Designing a minibinder against a DUF3108 domain-containing protein

The target was a DUF3108 domain-containing protein from Acetobacteraceae.

Target sequence: MPFSRPAPEGLSRRVLLAGPMALACPPAVALPAELRFRVLRQGSDIGTHRVIVAETATGLIARTEVDIAVKLLGVTVFRFTHRFEEAWAGDRLAAATSRLDRNGSVTEMRAAAAEGAILVQGSAGRFRLAAEAAPLSWWDNRRLDRPLFANDTGKPEALRWTRSALPGGATLWRASGDEESEATYAADGTWIGWKTKAEDGSTVVYERA

Starting binder sequence: MKFKFFDEKTNAKAKKILRKELRKAKKKKNGDDDDDDDDDVTDEEVDKIFEKLKYDPMNKFTGDEFKELIKEIL

Predicted complex (target, then binder):
Amino acid sequence: MPFSRPAPEGLSRRVLLAGPMALACPPAVALPAELRFRVLRQGSDIGTHRVIVAETATGLIARTEVDIAVKLLGVTVFRFTHRFEEAWAGDRLAAATSRLDRNGSVTEMRAAAAEGAILVQGSAGRFRLAAEAAPLSWWDNRRLDRPLFANDTGKPEALRWTRSALPGGATLWRASGDEESEATYAADGTWIGWKTKAEDGSTVVYERA
Amino acid sequence: MKFKFFDEKTNAKAKKILRKELRKAKKKKNGDDDDDDDDDVTDEEVDKIFEKLKYDPMNKFTGDEFKELIKEIL
């Protein structure tokens, strides 16, 4: 049985105020937020992973930018860039795009809400997914308890989850199956760490920059 | 986010770089400016150094550290 969270008990909307003009408005629109990680491979800094989240009138847009270079004797032998964007209307994905350049080999993926589903087209093929489906982009754990697809290939992910409490109200979310990764979230839900094993067996860790 | 750092193309590029550097190191050790570069460096020597460098923090093998690694191989 997959994990499902009970409905939050007694949840109230917290009003976030940004500057003086928030006095006349409905609940305040938060300023764009940025998450920035150093990407470490076997302890060595190989690049960055950024997520920029901007709220919109109807939801939000989150952009992910990954820039990685692995060098041997000062020469870049592997370069990886990923540009991913996801647009949300309320709690539902409206659209997503991916451009991934792995060592000069470019692949693209697109996802869009249409006819009560998410239609995904990418290097893994074409898929019709449930309307609540989301890309596995990790930045918001509230969007992970639903059907997921890879945010690079578009492949539907068959995942098993475990969740563990950590000191200070933080949580550890471990995925296994099509993805073998773990993420750490602060008590307020902020993404603060990530760890996976690459195909070559090397350990990749994200540290807040 | 599935990382694949050392695929077949990356390995080939990396080993080409290593072979070139090993030839330079062998030339310095022997002191000669001669013949066929291919005879000086074996696939086994290249593979040995490549496997060490894949998992060591990258970019630290310059100058003296690379010379010490070569001594272990040669």
């Amino acid at each position: 049985m997959p994990f499902s969270r009970p409905a939050p008990e007694g949840l109230s909307r917290r009003v976030l105020l940004a500057g003086p003009m928030a006095l006349a408005c409905p609940p305040a629109v938060a300023l764009p937020a940025e998450l920035r990680f150093r990407v470490l491979r076997q302890g060595s800094d190989i690049g960055t992973h950024r997520v920029i989240v901007a709220e919109t009138a109807t939801g939000l847009i989150a952009r992910t930018e990954v820039d990685i270079a692995v060098k041997l004797l000062g020469v870049t032998v592997f370069r990886f860039t990923h540009r991913f964007e996801e647009a949300w209307a309320g709690d539902r994905l409206a659209a997503a795009t991916s451009r991934l350049d792995r060592n000069g080999s470019v692949t693209e993926m697109r996802a869009a809400a249409a006819e009560g589903a998410i239609l995904v087209q990418g290097s893994a093929g074409r898929f019709r997914l449930a309307a609540e489906a989301a890309p596995l982009s990790w930045w918001d754990n509230r969007r992970l308890d639903r059907p997921l697809f890879a945010n690079d290939t578009g492949k539907p992910e068959a995942l098993r989850w475990t969740r563990s409490a950590l000191p200070g109200g933080a949580t550890l979310w471990r995925a296994s199956g099509d993805e073998e990764s773990e993420a750490t979230y602060a008590a307020d839900g902020t993404w603060i760490g990530w760890k996976t094993k690459a195909e070559d067996g090397s350990t990749v860790v994200y540290e807040r920059a | 986010m599935k990382f694949k750092f050392f695929d077949e193309k990356t390995n080939a590029k990396a080993k080409k770089i290593l072979r070139k550097e090993l030839r330079k190191a062998k030339k310095k050790k022997n002191g000669d400016d001669d013949d066929d570069d291919d005879d000086d460096v074996t696939d086994e020597e290249v593979d040995k150094i490549f496997e060490k460098l894949k998992y060591d923090p990258m970019n630290k093998f310059t100058g003296d550290e690379f010379k010490e690694l070569i001594k272990e191989i040669l």

All structures and binding effects described here were computed, and none was measured.

Design 1. The replacement K13R, in the binder's first helix, was expected to make little difference, and the starting sequence remained the parent. K13 had rested against target V77 and hydrogen-bonded to the backbone of target T76. Arginine kept the V77 contact and bonded to that residue's backbone instead. Both side chains are long, positive hydrogen-bond donors, which probably made them interchangeable beside this strand.

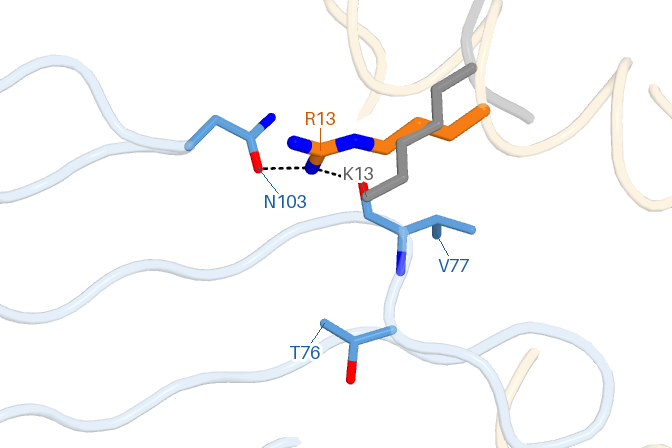
K13R with target T76, V77 and N103, showing the old side chain in gray, the new one in orange and target residues in blue. Only one of the repeated predictions is pictured each time, with dashes for its possible hydrogen bonds; a bond that most other predictions lack is treated as absent in the text.

Design 2. E21D, farther along the same helix, was expected to hurt and was dropped. E21 had lain against target L73, which the shorter aspartate only grazed. Binder K13 also lost its contacts with target T76 and V77. Since the charge was unchanged, glutamate's extra reach was probably what mattered.

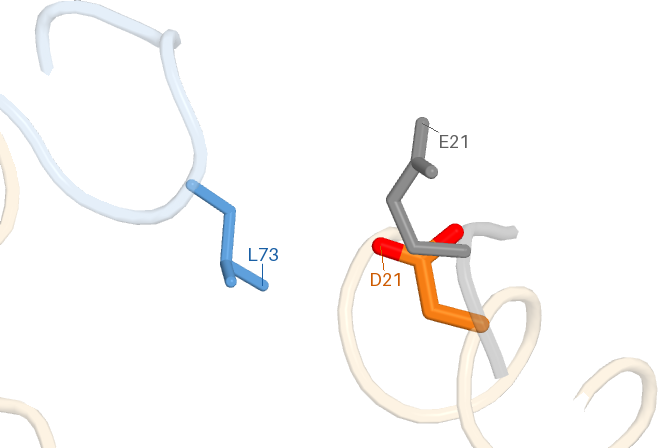
E21D beside target L73.

Design 3. Together, F5Y and I17V were expected to hurt, so the parent stood. F5, in the binder's N-terminal loop, had sat among target R41, I46, V70, F78, A198 and V204, while I17 in the first helix touched target V75. The variant could not be placed reliably on the target. A tyrosine hydroxyl may be unwelcome in such nonpolar surroundings, but neither replacement was tested alone.

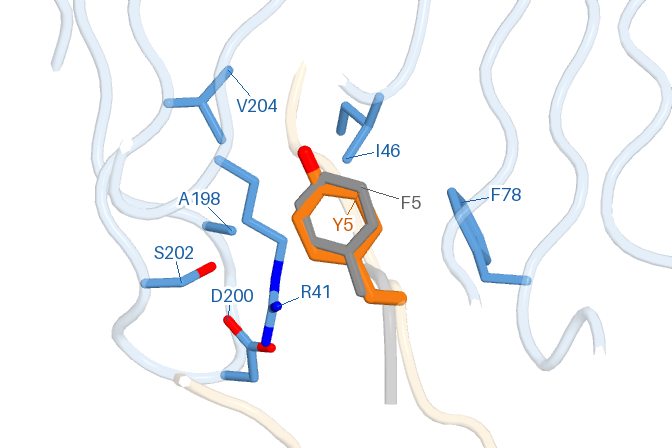
F5Y among target R41, I46, F78, A198 and V204.

Design 4. Pairing I17V with Y55L was expected to help, and this design became the parent. Where isoleucine had touched only target V75, valine met L72, L73 and V75, suggesting a closer fit to that hydrophobic patch. In the binder's third helix, Y55 had leaned on target D200 and hydrogen-bonded to its backbone, whereas leucine made no lasting contact. The credit could not be divided, although valine's presence here made F5Y the likelier problem in design 3.

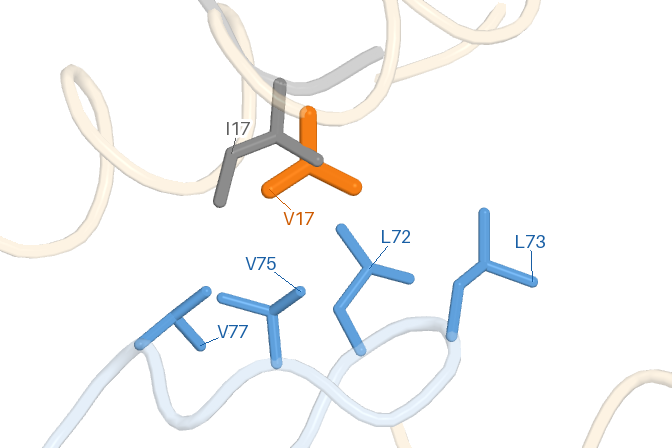
I17V with target L72, L73, V75 and V77.

Design 5. K9I combined with V17I was expected to hurt greatly and was discarded. In the parent, K9 of the first helix had touched target N103 and hydrogen-bonded to its backbone, and V17 had met target L72, L73 and V75. No dependable binding arrangement emerged for the variant. Isoleucine at 17 had been workable in the starting binder, so its return was not an obvious explanation for so large a setback.

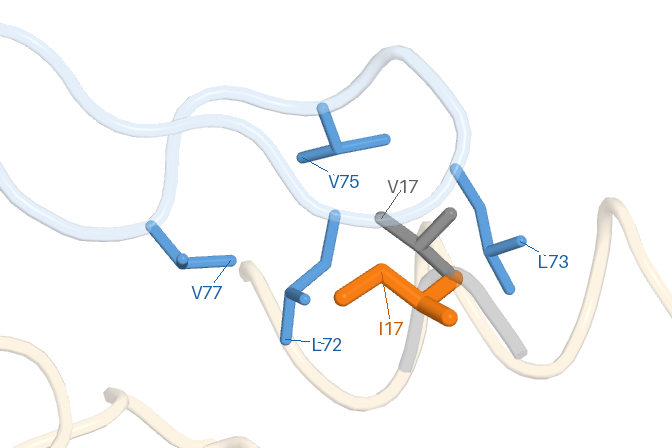
V17I with target L72, L73, V75 and V77.

Design 6. The single replacement K9N was expected to hurt, leaving the parent in place. Asparagine kept neither lysine's packing against target N103 nor its hydrogen bond. Elsewhere, binder L55 gained contact with target S202, while binder M58 left target V70. A short polar side chain perhaps offered too little nonpolar surface to lie against N103.

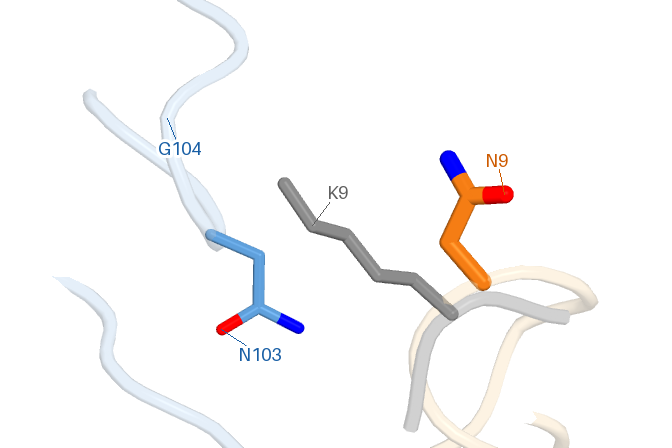
K9N near target N103 and G104.

Design 7. In the N-terminal loop, F3Y was expected to hurt and was not kept. F3 had nestled among target I68, F80, W194, A198 and V204. Tyrosine preserved the backbone-to-backbone hydrogen bond with target E199 and added a bond to Y206, but lost I68 and A198. Binder M1 also picked up target D152. Accommodating the hydroxyl seemed to cost more in hydrophobic packing than the new bond returned.

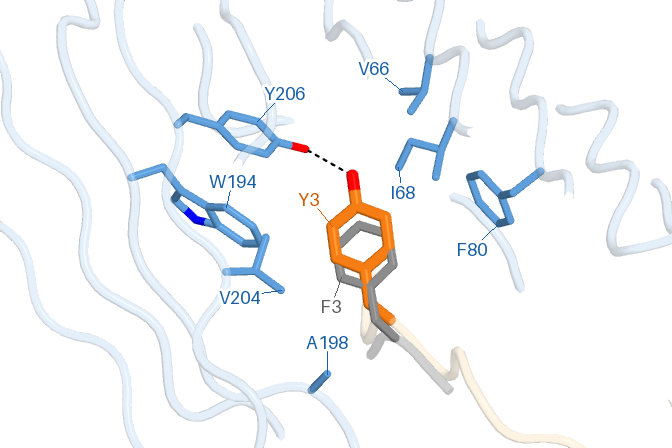
F3Y among target I68, F80, W194, A198, V204 and Y206.

Design 8. A14R and V17E, both in the first helix, were expected to hurt severely, and the parent stayed. A14 had only brushed target L72 and V77, while V17 had covered L72, L73 and V75. The model gave no trustworthy placement for the variant. Two larger, charged side chains facing a hydrophobic patch were a plausible cause, though their separate effects were unknown.

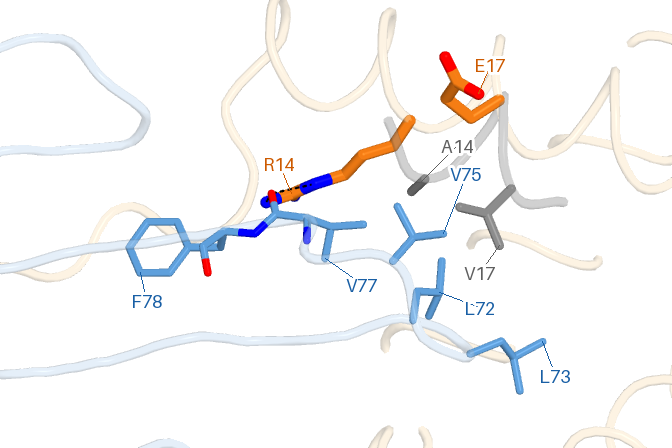
A14R and V17E with target L72, L73, V75, V77 and F78.

Design 9. A large loss followed V17M, which was expected to hurt badly and was set aside. Methionine kept target V75 and reached V77, but gave up L72 and L73. Binder M1 and M58 also lost target H82 and V70, respectively. Hydrophobicity alone was evidently insufficient at 17, where a compact, branched side chain seemed to fit better than a long, flexible one.

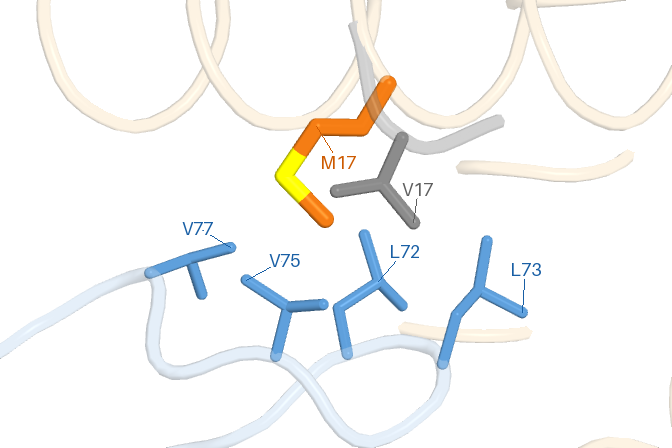
V17M with target L72, L73, V75 and V77.

Design 10. F5A was expected to hurt greatly and was not carried forward. The phenyl ring had filled the space among target R41, I46, V70, F78, A198 and V204, but alanine merely skimmed R41, F78, R102 and D200. Binder F3 lost target A198 and its backbone bond to E199, and binder M1 lost its bond to target E179. Despite new contacts, including binder F3 with target V39, the ring's removal appeared to unseat the N-terminal segment.

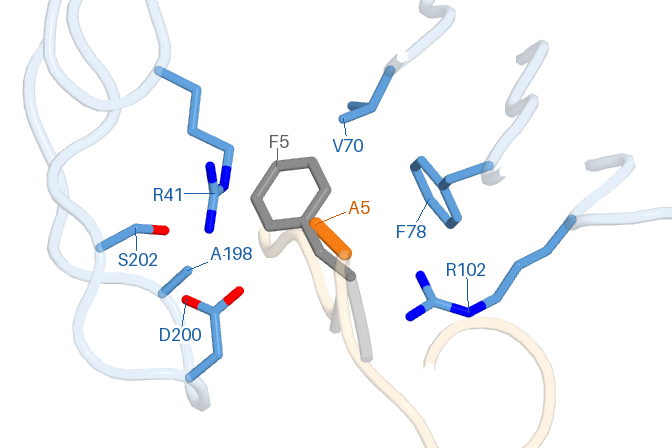
F5A with target R41, V70, F78, R102, A198 and D200.

Design 11. F5L was expected to hurt, though less than alanine, and the parent was retained. Leucine held target R41 and F78 but missed I46, V70, A198 and V204. Binder M1 also lost target F80, H82 and E179. The order of phenylalanine, then leucine, then alanine suggested that this pocket rewarded being filled with nonpolar bulk.

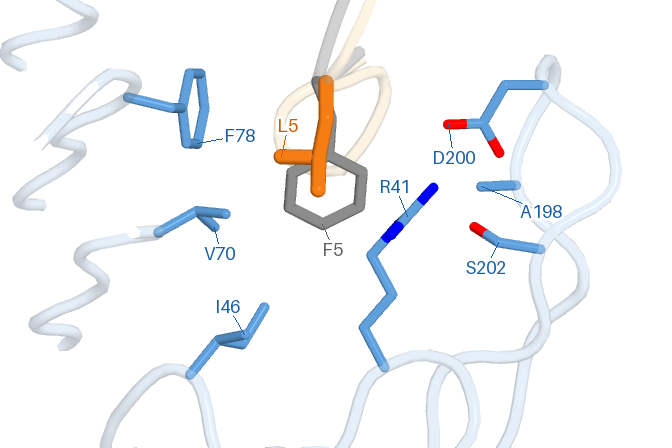
F5L among target R41, I46, V70, F78 and A198.

Design 12. V17G with E21A was expected to hurt heavily, so neither was adopted. V17 had met target L72, L73 and V75, and E21 had met L73, but neither smaller residue held a stable contact. Binder M1, F3 and K13 also lost target H82, A198 and V77, respectively. The pair probably stripped the helix of its grip on the patch, and glycine may also have destabilized the helix itself.

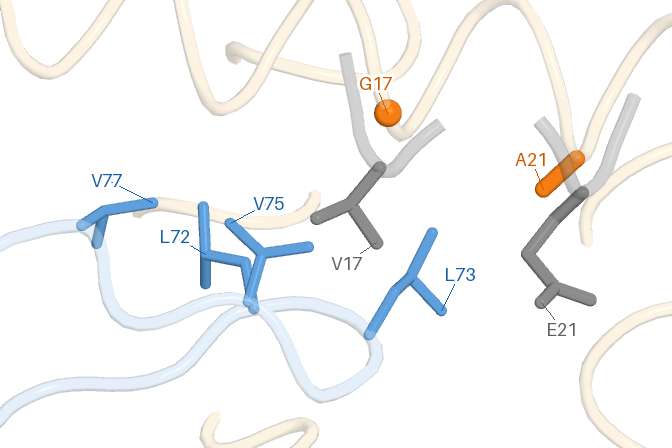
V17G and E21A with target L72, L73, V75 and V77.

Design 13. M58I, in the loop after the binder's third helix, was expected to be about neutral, and the parent was unchanged. Methionine had touched target V70, whereas isoleucine touched L72, and binder M1 lost target H82. Trading one hydrophobic neighbor for another apparently left the balance even.

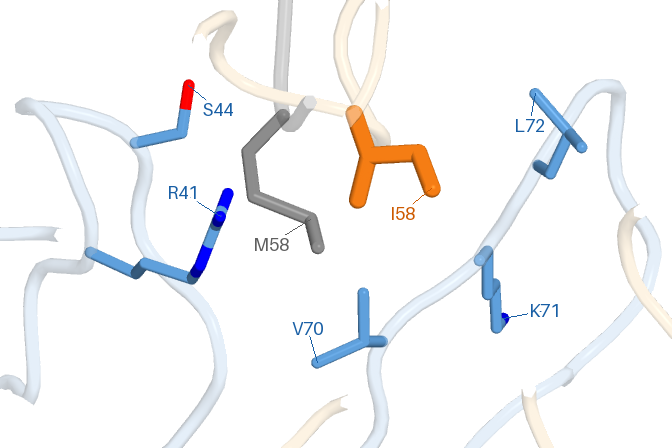
M58I with target R41, S44, V70, K71 and L72.

Design 14. In the same loop, D56M was expected to help and gave a new parent. Aspartate had made no persistent target contact. With methionine, the backbone at 56 hydrogen-bonded to target R41, and binder L55 settled against target G201 and S202. The methionine side chain showed no packing against the target, so the benefit may have come indirectly, from a better-positioned loop.

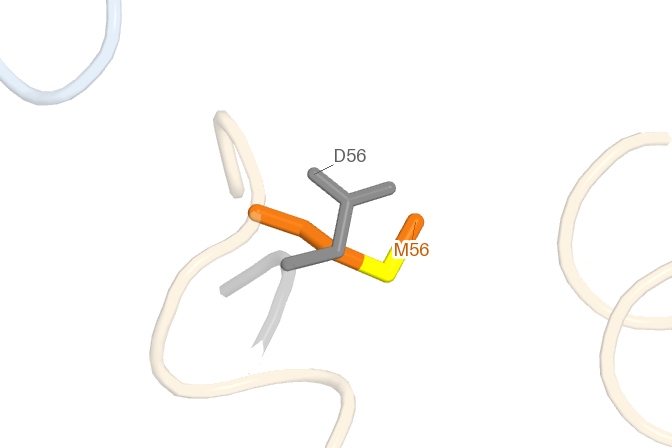
D56M, with no target residue close enough to be drawn.

Design 15. K9L was expected to help, and it was carried forward into the next parent. By this stage K9 made only glancing contact with target N103. Leucine packed against that residue, and binder M58 gained target L72. Leucine offers nonpolar surface and favors helices more than asparagine or isoleucine does, which could explain the contrast with designs 5 and 6, although K9I was never isolated.

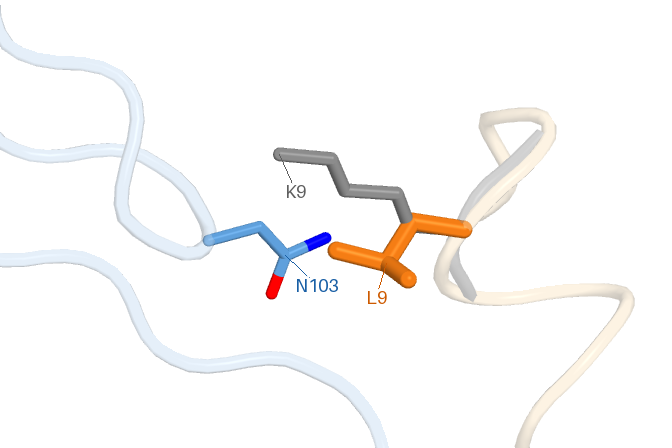
K9L beside target N103.

Design 16. The loop replacements N59D and K60E were expected to hurt considerably and were rejected. N59 had hydrogen-bonded to the backbones of target D45, A69 and K71. Aspartate kept the K71 bond and the packing on V70 and K71, but lost the other bonds, perhaps because it lacks asparagine's amide donor. Position 60 touched target S44 with either residue. Binder D7 and L9 lost target N103, and binder T10 lost its bond to target V77, although binder A14 gained V77. Added negative charge near target D45 may have contributed, but neither replacement could be blamed alone.

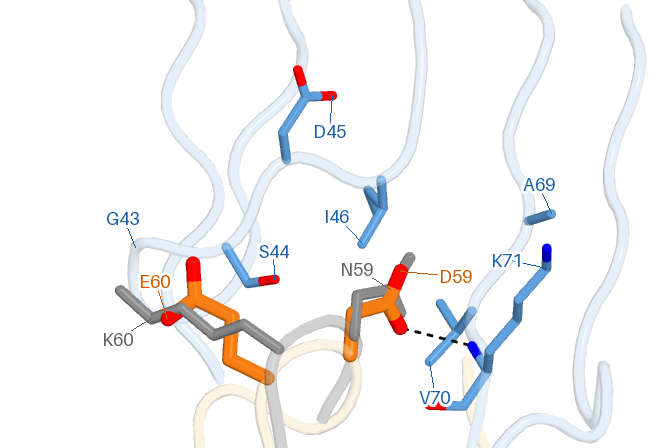
N59D and K60E with target S44, D45, A69, V70 and K71.

Design 17. K4N with L18I was expected neither to help nor to hurt appreciably, and the parent was kept. In the N-terminal loop, asparagine lost lysine's packing on target R102 but preserved the backbone bond to it and the contact with E199. In the first helix, isoleucine met target L72 as leucine had. Binder F3 gained target F80. The main interactions survived, which probably explained the tolerance.

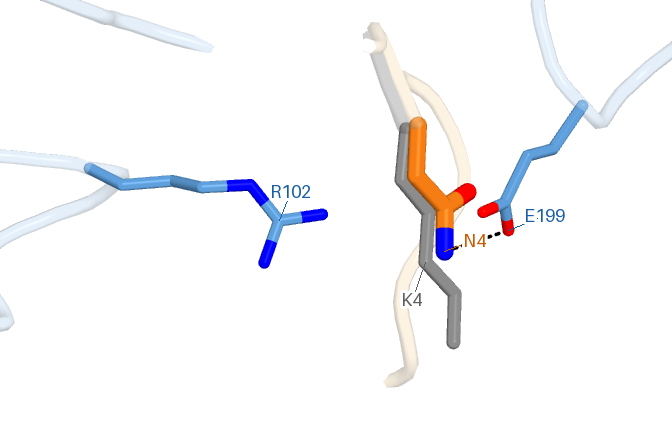
K4N with target R102 and E199.

The best overall was design 15, which carried K9L, I17V, Y55L and D56M and was predicted to bind far better than the starting sequence, with a confidently modelled interface.

Final binder sequence: MKFKFFDELTNAKAKKVLRKELRKAKKKKNGDDDDDDDDDVTDEEVDKIFEKLKLMPMNKFTGDEFKELIKEIL

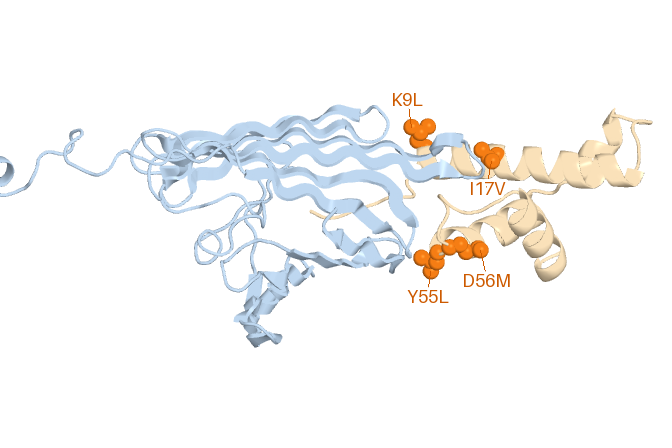
The final complex, with the target in pale blue, the binder in pale orange and side chains that differ from the start as orange spheres.

On this target, the predictions favored phenylalanine at binder positions 3 and 5, filling the hydrophobic surface around target I68, W194 and V204 and around I46, V70 and F78. Along the first helix, they favored compact valine at 17 against target L72, L73 and V75, glutamate's reach at 21 toward L73, and leucine at 9 against N103. After the third helix, they favored methionine at 56, whose backbone met target R41, and retaining N59 and K60, with the asparagine bonding to the target's backbone. There was latitude for lysine or arginine at 13, methionine or isoleucine at 58, and the paired changes at 4 and 18.

The predictions argued against tyrosine at 3, smaller side chains at 5, methionine at 17, aspartate at 21 and asparagine at 9. On evidence from paired replacements only, they also disfavored tyrosine at 5, charges at 14 and 17, trimming both 17 and 21, and acidic residues at 59 and 60.